The target is the bacterial meromycolate extension acyl carrier protein: MTNEEIREEIIDILEDIAPDEEMDDLDDEKSFRDQLELDSMDFLDIVMELRKRHRVQIPEEDYSHLASMATTVAYLEPKMRDIAKN

The starting design is a 93-residue minibinder: SPMIARQIGEIGELANRLIDKVKNSGLSEKTKKEAIDALYQIYATMVKFAEESPDKAEVEKSNAKVIPLLKKMLEADPELMATIILVLAKILQ

Structure prediction before any mutation:
């Protein structure tokens, strides 16, 4: 998956988890928590959806990388690049 | 509150189903024990929150979010299920 495809996938997950939140104006450089009403359980949901949809494993020590769209896409790109090619 | 009591009953039922899934998994015995202990802790914490919180609307909102998360854990592969159980127990402390 490309960076743009990963971004679109994260948007789709966020829309499922937080359907009342507006995603159209998301600033990729700001933290999700500063822009959306997400709690720690919502981040667990994101981790579970990534595993379910794409078999991506995110170890607990790496959860801090899921703070913003920019850091999330950067973290996931090396893990998800081969998924789209295979 | 009848709503809170219903939610706590559902959380307990989901926790029991997760315990059974952990027991029947291919996880190590150490991981199984840790995950089962964490599930008991999650349930006990949610019961304590429901009984002690002065804000019963916040209790209802919290329970309404925990229930679908536990349901998703039931559908996860065992390694993810165990990781999320352990992390959730830490979050709720």
């Amino acid at each position: 998956m490309t960076n743009e495809e990963i971004r679109e996938e994260i948007i789709d997950i966020l829309e499922d988890i937080a359907p009342d939140e507006e995603m159209d104006d998301l600033d990729d450089e700001k933290s999700f928590r500063d822009q959306l009403e997400l709690d720690s359980m919502d981040f667990l949901d994101i981790v579970m959806e990534l595993r379910k949809r794409h078999r991506v494993q995110i170890p607990e020590e790496d959860y801090s990388h899921l703070a913003s769209m920019a850091t999330t896409v950067a973290y996931l790109e090396p893990k998800m690049r081969d998924i789209a090619k295979n | 509150s009848p709503m809170i009591a219903r939610q706590i009953g559902e959380i307990g039922e989901l926790a029991n189903r997760l315990i059974d899934k952990v027991k029947n998994s291919g996880l190590s015995e150490k991981t199984k024990k840790e995950a089962i202990d964490a599930l008991y802790q999650i349930y006990a914490t949610m019961v304590k929150f429901a009984e002690e919180s002065p804000d019963k609307a916040e209790v209802e909102k919290s329970n309404a979010k925990v229930i679908p998360l536990l349901k998703k854990m039931l559908e996860a592969d065992p390694e993810l299920m165990a990781t999320i159980i352990l992390v959730l127990a830490k979050i709720l402390q």

The site centres on a helical stretch of the target where Met41, Leu44 and Met48 form a hydrophobic patch. Charged target residues border it, including the acidic Asp39, Asp42, Asp45, Glu49 and Glu60 and the basic Arg51 and Lys52. The binder meets this surface with its third and fourth helices and the loop between them.

Every structure and every effect on binding here comes from computation, not experiment. Each step makes one swap in the reference, meaning the best design so far.

## Step 1: K72T

Q: Does K72T gain or lose predicted affinity compared with the reference?

A: It loses a great deal. On binder helix 3, Lys72 forms salt bridges with the target's Asp45 and Glu49 and rests against Met48. Threonine is short and uncharged, so it probably cannot do the same work, and the variant has no reliably modelled pose.

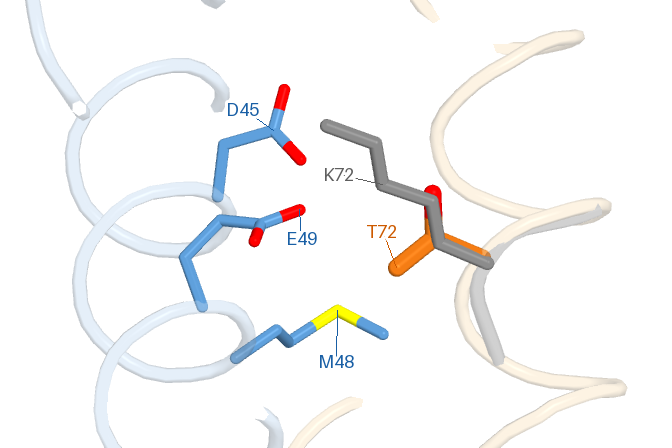
K72T overlaid on the reference pose, with the old side chain gray, the new one orange and target Asp45, Met48 and Glu49 blue. Only one of the repeated predictions is pictured each time, with dashes for its possible hydrogen bonds; the description keeps to bonds found in a majority of the models.

## Step 2: E79R

Q: Does E79R enhance predicted binding?

A: No, it sharply reduces it. Glu79, on binder helix 4, has no consistent contact with the target, and the variant cannot be placed with confidence. The contacts do not explain this loss.

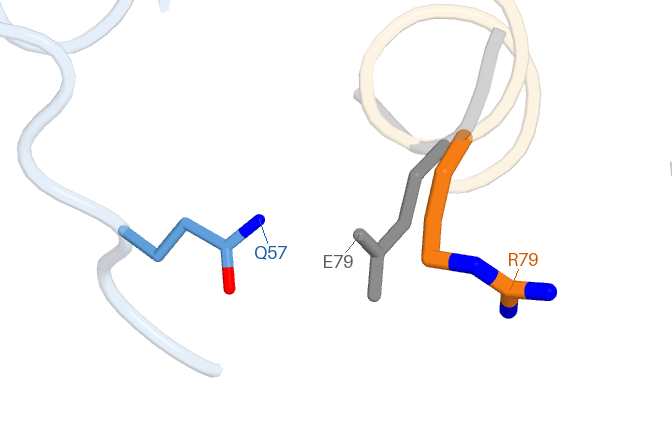
E79R overlaid on the reference pose, with target Gln57.

## Step 3: I91V

Q: Is I91V predicted to bind better, worse or the same as the reference?

A: About the same. Ile91, on binder helix 4, touches the target's Ser40 and Leu44, while the smaller valine keeps only Ser40. The loss may be cheap because other binder residues also cover Leu44. The reference keeps isoleucine.

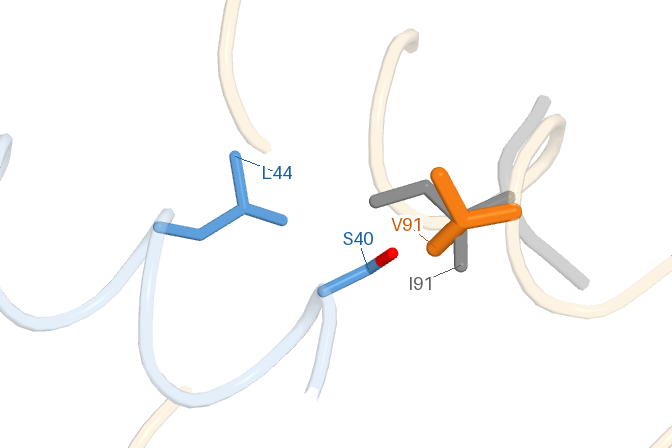
I91V beside target Ser40 and Leu44.

## Step 4: K65T

Q: Does computed affinity rise or fall with K65T?

A: It falls steeply. Lys65, on binder helix 3, pairs with the target's Asp39 and Asp42 and lies against Met41. With threonine, no dependable pose emerges, plausibly because both the charge and the reach are gone.

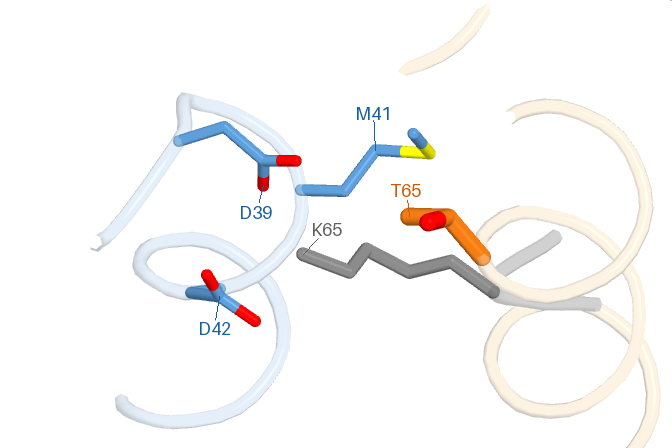
K65T overlaid on the reference pose, with target Asp39, Met41 and Asp42.

## Step 5: K65W

Q: Does K65W strengthen modelled binding?

A: No, it greatly weakens it, and the binder's placement becomes uncertain. Tryptophan could offer the target's Met41 plenty of hydrophobic surface, but it cannot replace lysine's salt bridges to Asp39 and Asp42. Bulk seems a poor substitute for charge here.

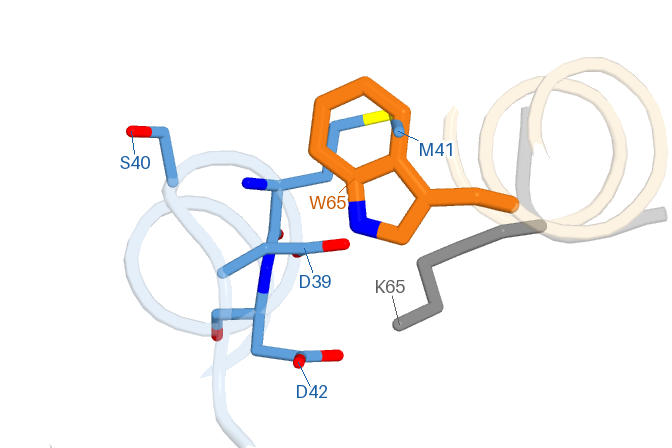
K65W overlaid on the reference pose, with target Asp39, Ser40, Met41 and Asp42.

## Step 6: L69I

Q: Is L69I better, worse or the same for predicted binding?

A: Worse. Leu69, on binder helix 3, nestles against the target's Met41 and Leu44, whereas the isoleucine variant lacks a trustworthy pose. The side chains are equal in size and similarly hydrophobic, which points to shape: isoleucine branches closer to the backbone.

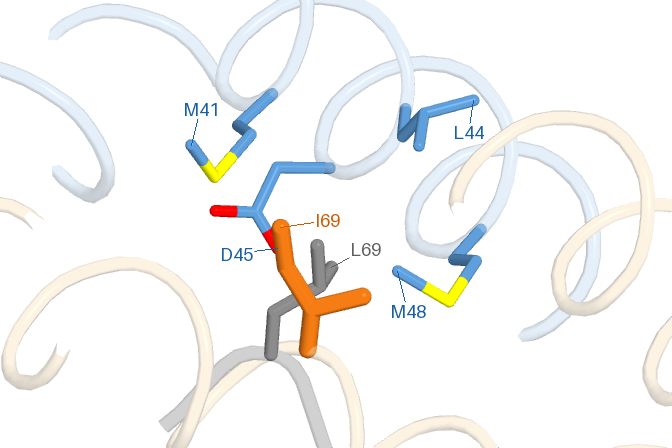
L69I with target Met41, Leu44, Asp45 and Met48.

## Step 7: K65A

Q: Is K65A expected to gain or lose affinity?

A: It is expected to lose heavily, and the complex cannot be modelled with confidence. Alanine is too small to crowd anything, so the likely cause is the removal of lysine's contacts with the target's Asp39, Met41 and Asp42.

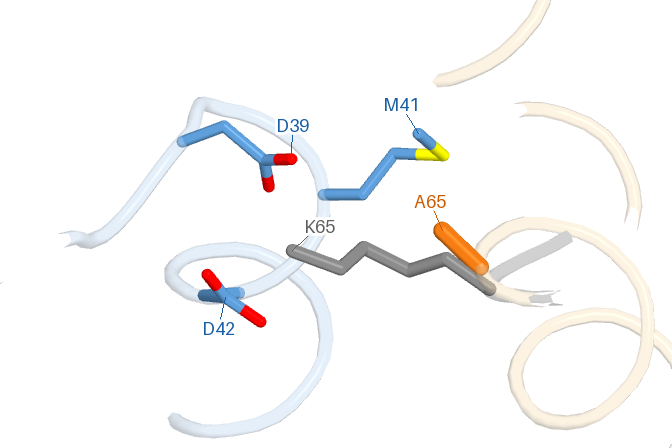
K65A overlaid on the reference pose, with target Asp39, Met41 and Asp42.

## Step 8: A76V

Q: Does A76V enhance computed binding?

A: Yes, it does. Ala76, in the binder's loop, only grazes the target's Met48, while valine packs against it. Binder Leu69 also picks up contacts with target Asp45 and Met48, suggesting a snugger fit over the hydrophobic patch. This variant becomes the reference.

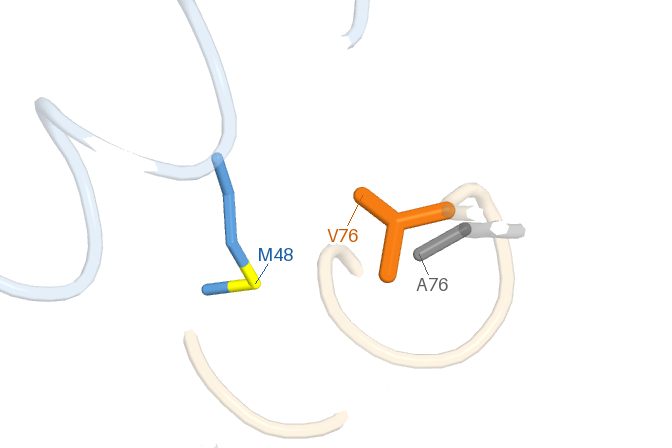
A76V beside target Met48.

## Step 9: D77E

Q: Is modelled binding better, worse or the same with D77E?

A: Far worse. Asp77, in the binder's loop, forms a salt bridge with the target's Arg51. Glutamate keeps that bridge and adds packing against the same arginine, so the contacts do not account for the result. The loop may simply suit the shorter side chain.

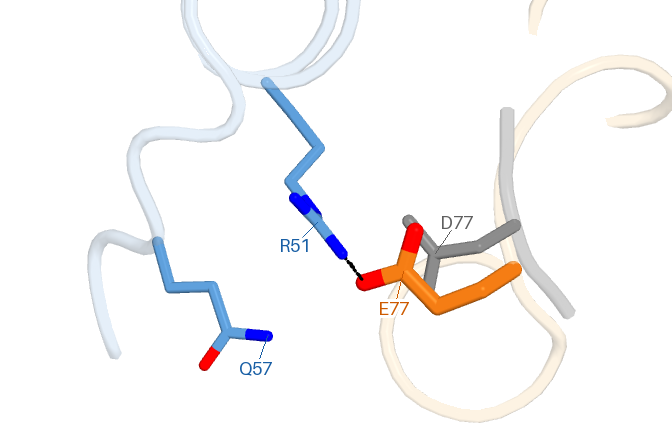
D77E with target Arg51 and Gln57.

## Step 10: P68R

Q: Does P68R gain or lose predicted affinity?

A: It gains. Pro68, on binder helix 3, makes no lasting contact with the target. Arginine forms salt bridges with target Asp42 and Asp45 and a hydrogen bond to the backbone of Ile17. A positive charge suits this acidic surface, and removing proline may also steady the helix.

Binder Val66 and Val76 lose their packing against target Met41 and Met48, respectively. The swap joins A76V in the reference.

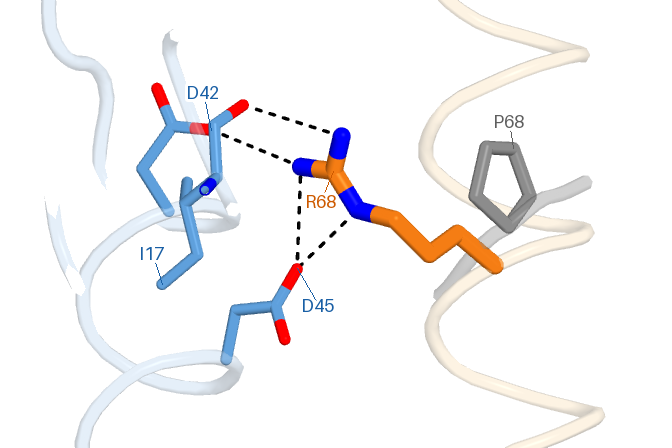
P68R with target Ile17, Asp42 and Asp45.

## Step 11: I84D

Q: Does I84D improve modelled binding?

A: Yes, it improves it. Ile84, on binder helix 4, sits against the target's Leu44 and Met48. Aspartate gives up Leu44, keeps Met48 and forms a salt bridge with Arg51. A charge probably works at this edge of the hydrophobic patch because an opposite charge is within reach.

Packing shifts elsewhere too. Binder Leu92 now meets target Met41, and binder Lys65 leans on target Asp42 instead of Asp39. Binder Leu69 and Lys72 stop packing against target Met48 and Asp45, respectively. I84D is carried forward.

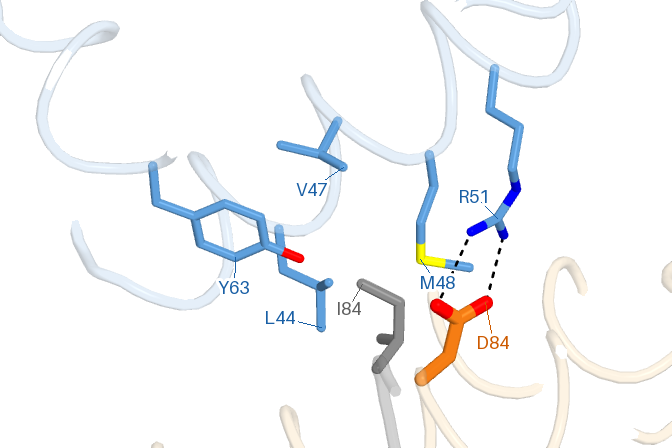
I84D with target Leu44, Val47, Met48, Arg51 and Tyr63.

## Step 12: K65I

Q: Is K65I expected to bind better, worse or the same as the reference?

A: Much worse. Isoleucine still touches the target's Met41 but loses lysine's salt bridges to Asp39 and Asp42, and binder Leu92 slips off Met41. Like threonine, tryptophan and alanine, it lacks a positive charge, which looks like the common cause.

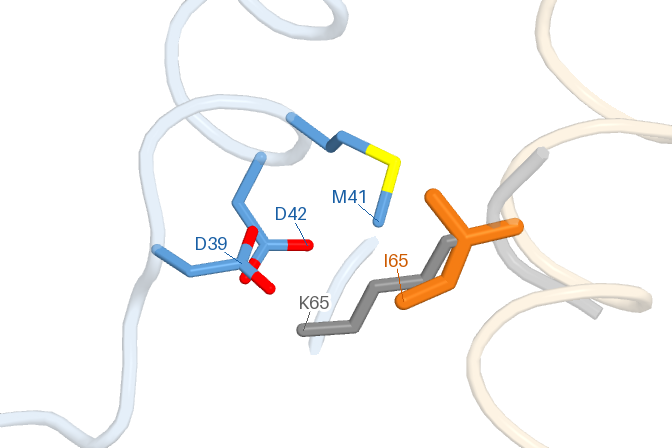
K65I with target Asp39, Met41 and Asp42.

## Step 13: R68S

Q: Does R68S raise or lower computed affinity?

A: Neither; it is roughly conserved. In the current reference, binder Arg68 forms salt bridges with the target's Asp16, Asp45 and Glu49, whereas serine merely brushes Asp45. Binder Lys65 also loses its packing against target Asp42, and binder Glu75 its bridge to target Lys52.

Since serine does about as well, the gain in step 10 may owe more to removing proline than to adding charge. Arg68 stays in the reference.

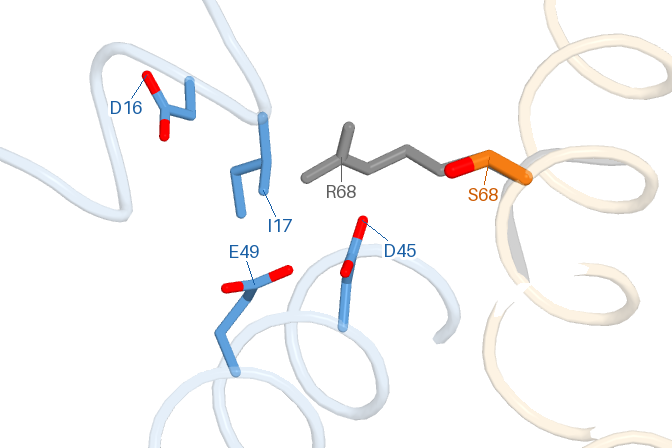
R68S with target Asp16, Ile17, Asp45 and Glu49.

## Step 14: E75W

Q: Does E75W enhance predicted binding?

A: No, it is essentially unaltered. Glu75, on binder helix 3, pairs with the target's Lys52, while tryptophan finds no steady partner. That salt bridge seems to contribute little, as is common where water competes for the charges. The swap is not kept.

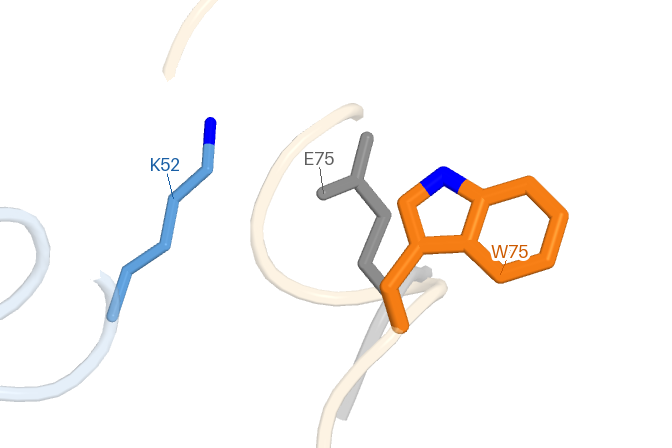
E75W with target Lys52.

## Step 15: L69F

Q: Is L69F better, worse or the same for computed binding?

A: Far worse. Phenylalanine keeps leucine's contacts with the target's Met41, Leu44 and Asp45 and adds Met48. However, binder Leu88 and Lys65 lose packing against target Met41 and Asp42, respectively, and binder Glu75 parts from target Lys52. The rigid ring may disturb the surrounding fit. As with L69I, leucine's shape appears to matter.

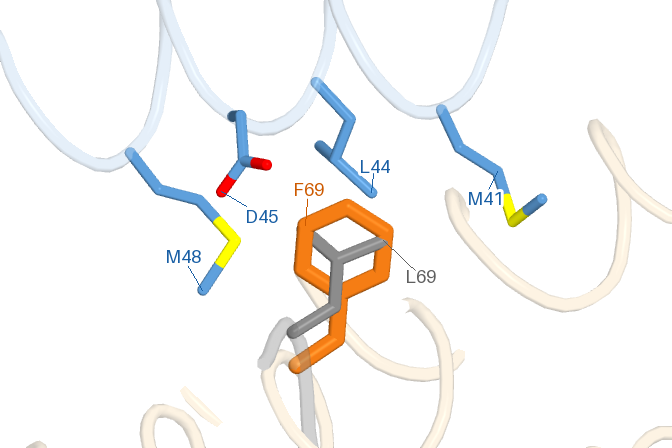
L69F with target Met41, Leu44, Asp45 and Met48.

## Step 16: L86R

Q: Does L86R gain or lose modelled affinity?

A: Neither; it stays about level. Leu86, on binder helix 4, has no regular contact with the target, and arginine adds a salt bridge to target Glu60. Binder Lys90 already pairs with that glutamate, which may leave little to gain. The reference is unchanged.

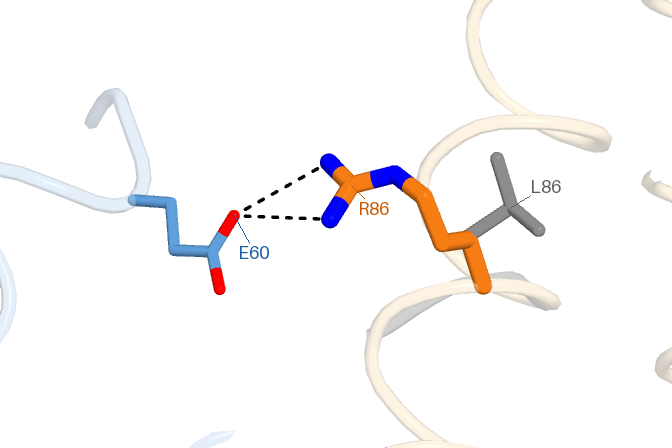
L86R with target Glu60.

## Step 17: L88K

Q: Does L88K strengthen predicted binding?

A: No, it weakens it severely. Leu88, on binder helix 4, presses against the target's Met41 and Leu44, and the lysine variant yields no convincing pose. The swap probably puts a charge on the hydrophobic patch without a partner like the one binder Asp84 finds.

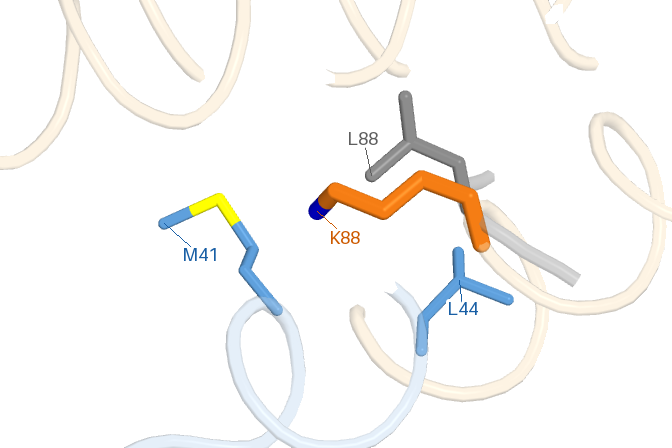
L88K overlaid on the reference pose, with target Met41 and Leu44.

## The best design

The top-ranked design carries A76V, P68R and I84D. It has a confidently modelled interface and is predicted to bind far better than the start.

Its sequence is: SPMIARQIGEIGELANRLIDKVKNSGLSEKTKKEAIDALYQIYATMVKFAEESPDKAEVEKSNAKVIRLLKKMLEVDPELMATDILVLAKILQ

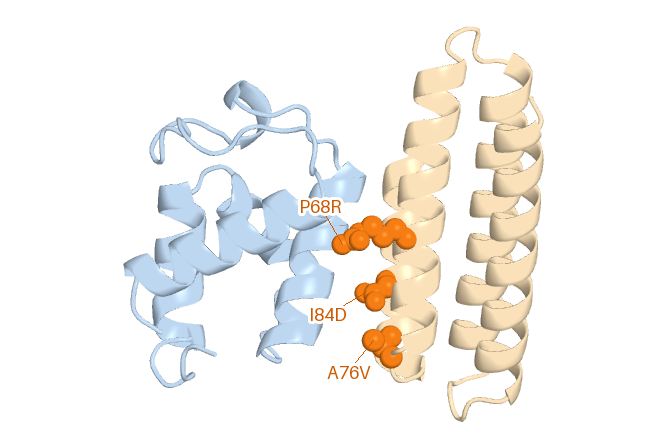
The whole final complex, with the target pale blue, the binder pale orange and the side chains that differ from the start as orange spheres.

## What this target wants

The predictions favor a well-fitted hydrophobic centre. Binder Leu69 and Leu88 cover the target's Met41 and Leu44, supported by binder Val87, Ile91 and Leu92. Position 69 prefers leucine to isoleucine or phenylalanine, while position 91 tolerates valine. Valine also outranks alanine at loop position 76, although its contact with target Met48 does not persist.

Around that centre, they favor complementary charges: binder Lys65 for target Asp39 and Asp42, binder Lys72 for target Asp45 and Glu49, and binder Asp84 for target Arg51. Salt bridges from binder positions 68, 75 and 86 appear optional.

In the binder, the predictions argue against giving up Lys65 or Lys72, putting lysine at 88 or leaving proline at 68. They also disfavor glutamate at 77 and arginine at 79, for reasons the contacts do not reveal.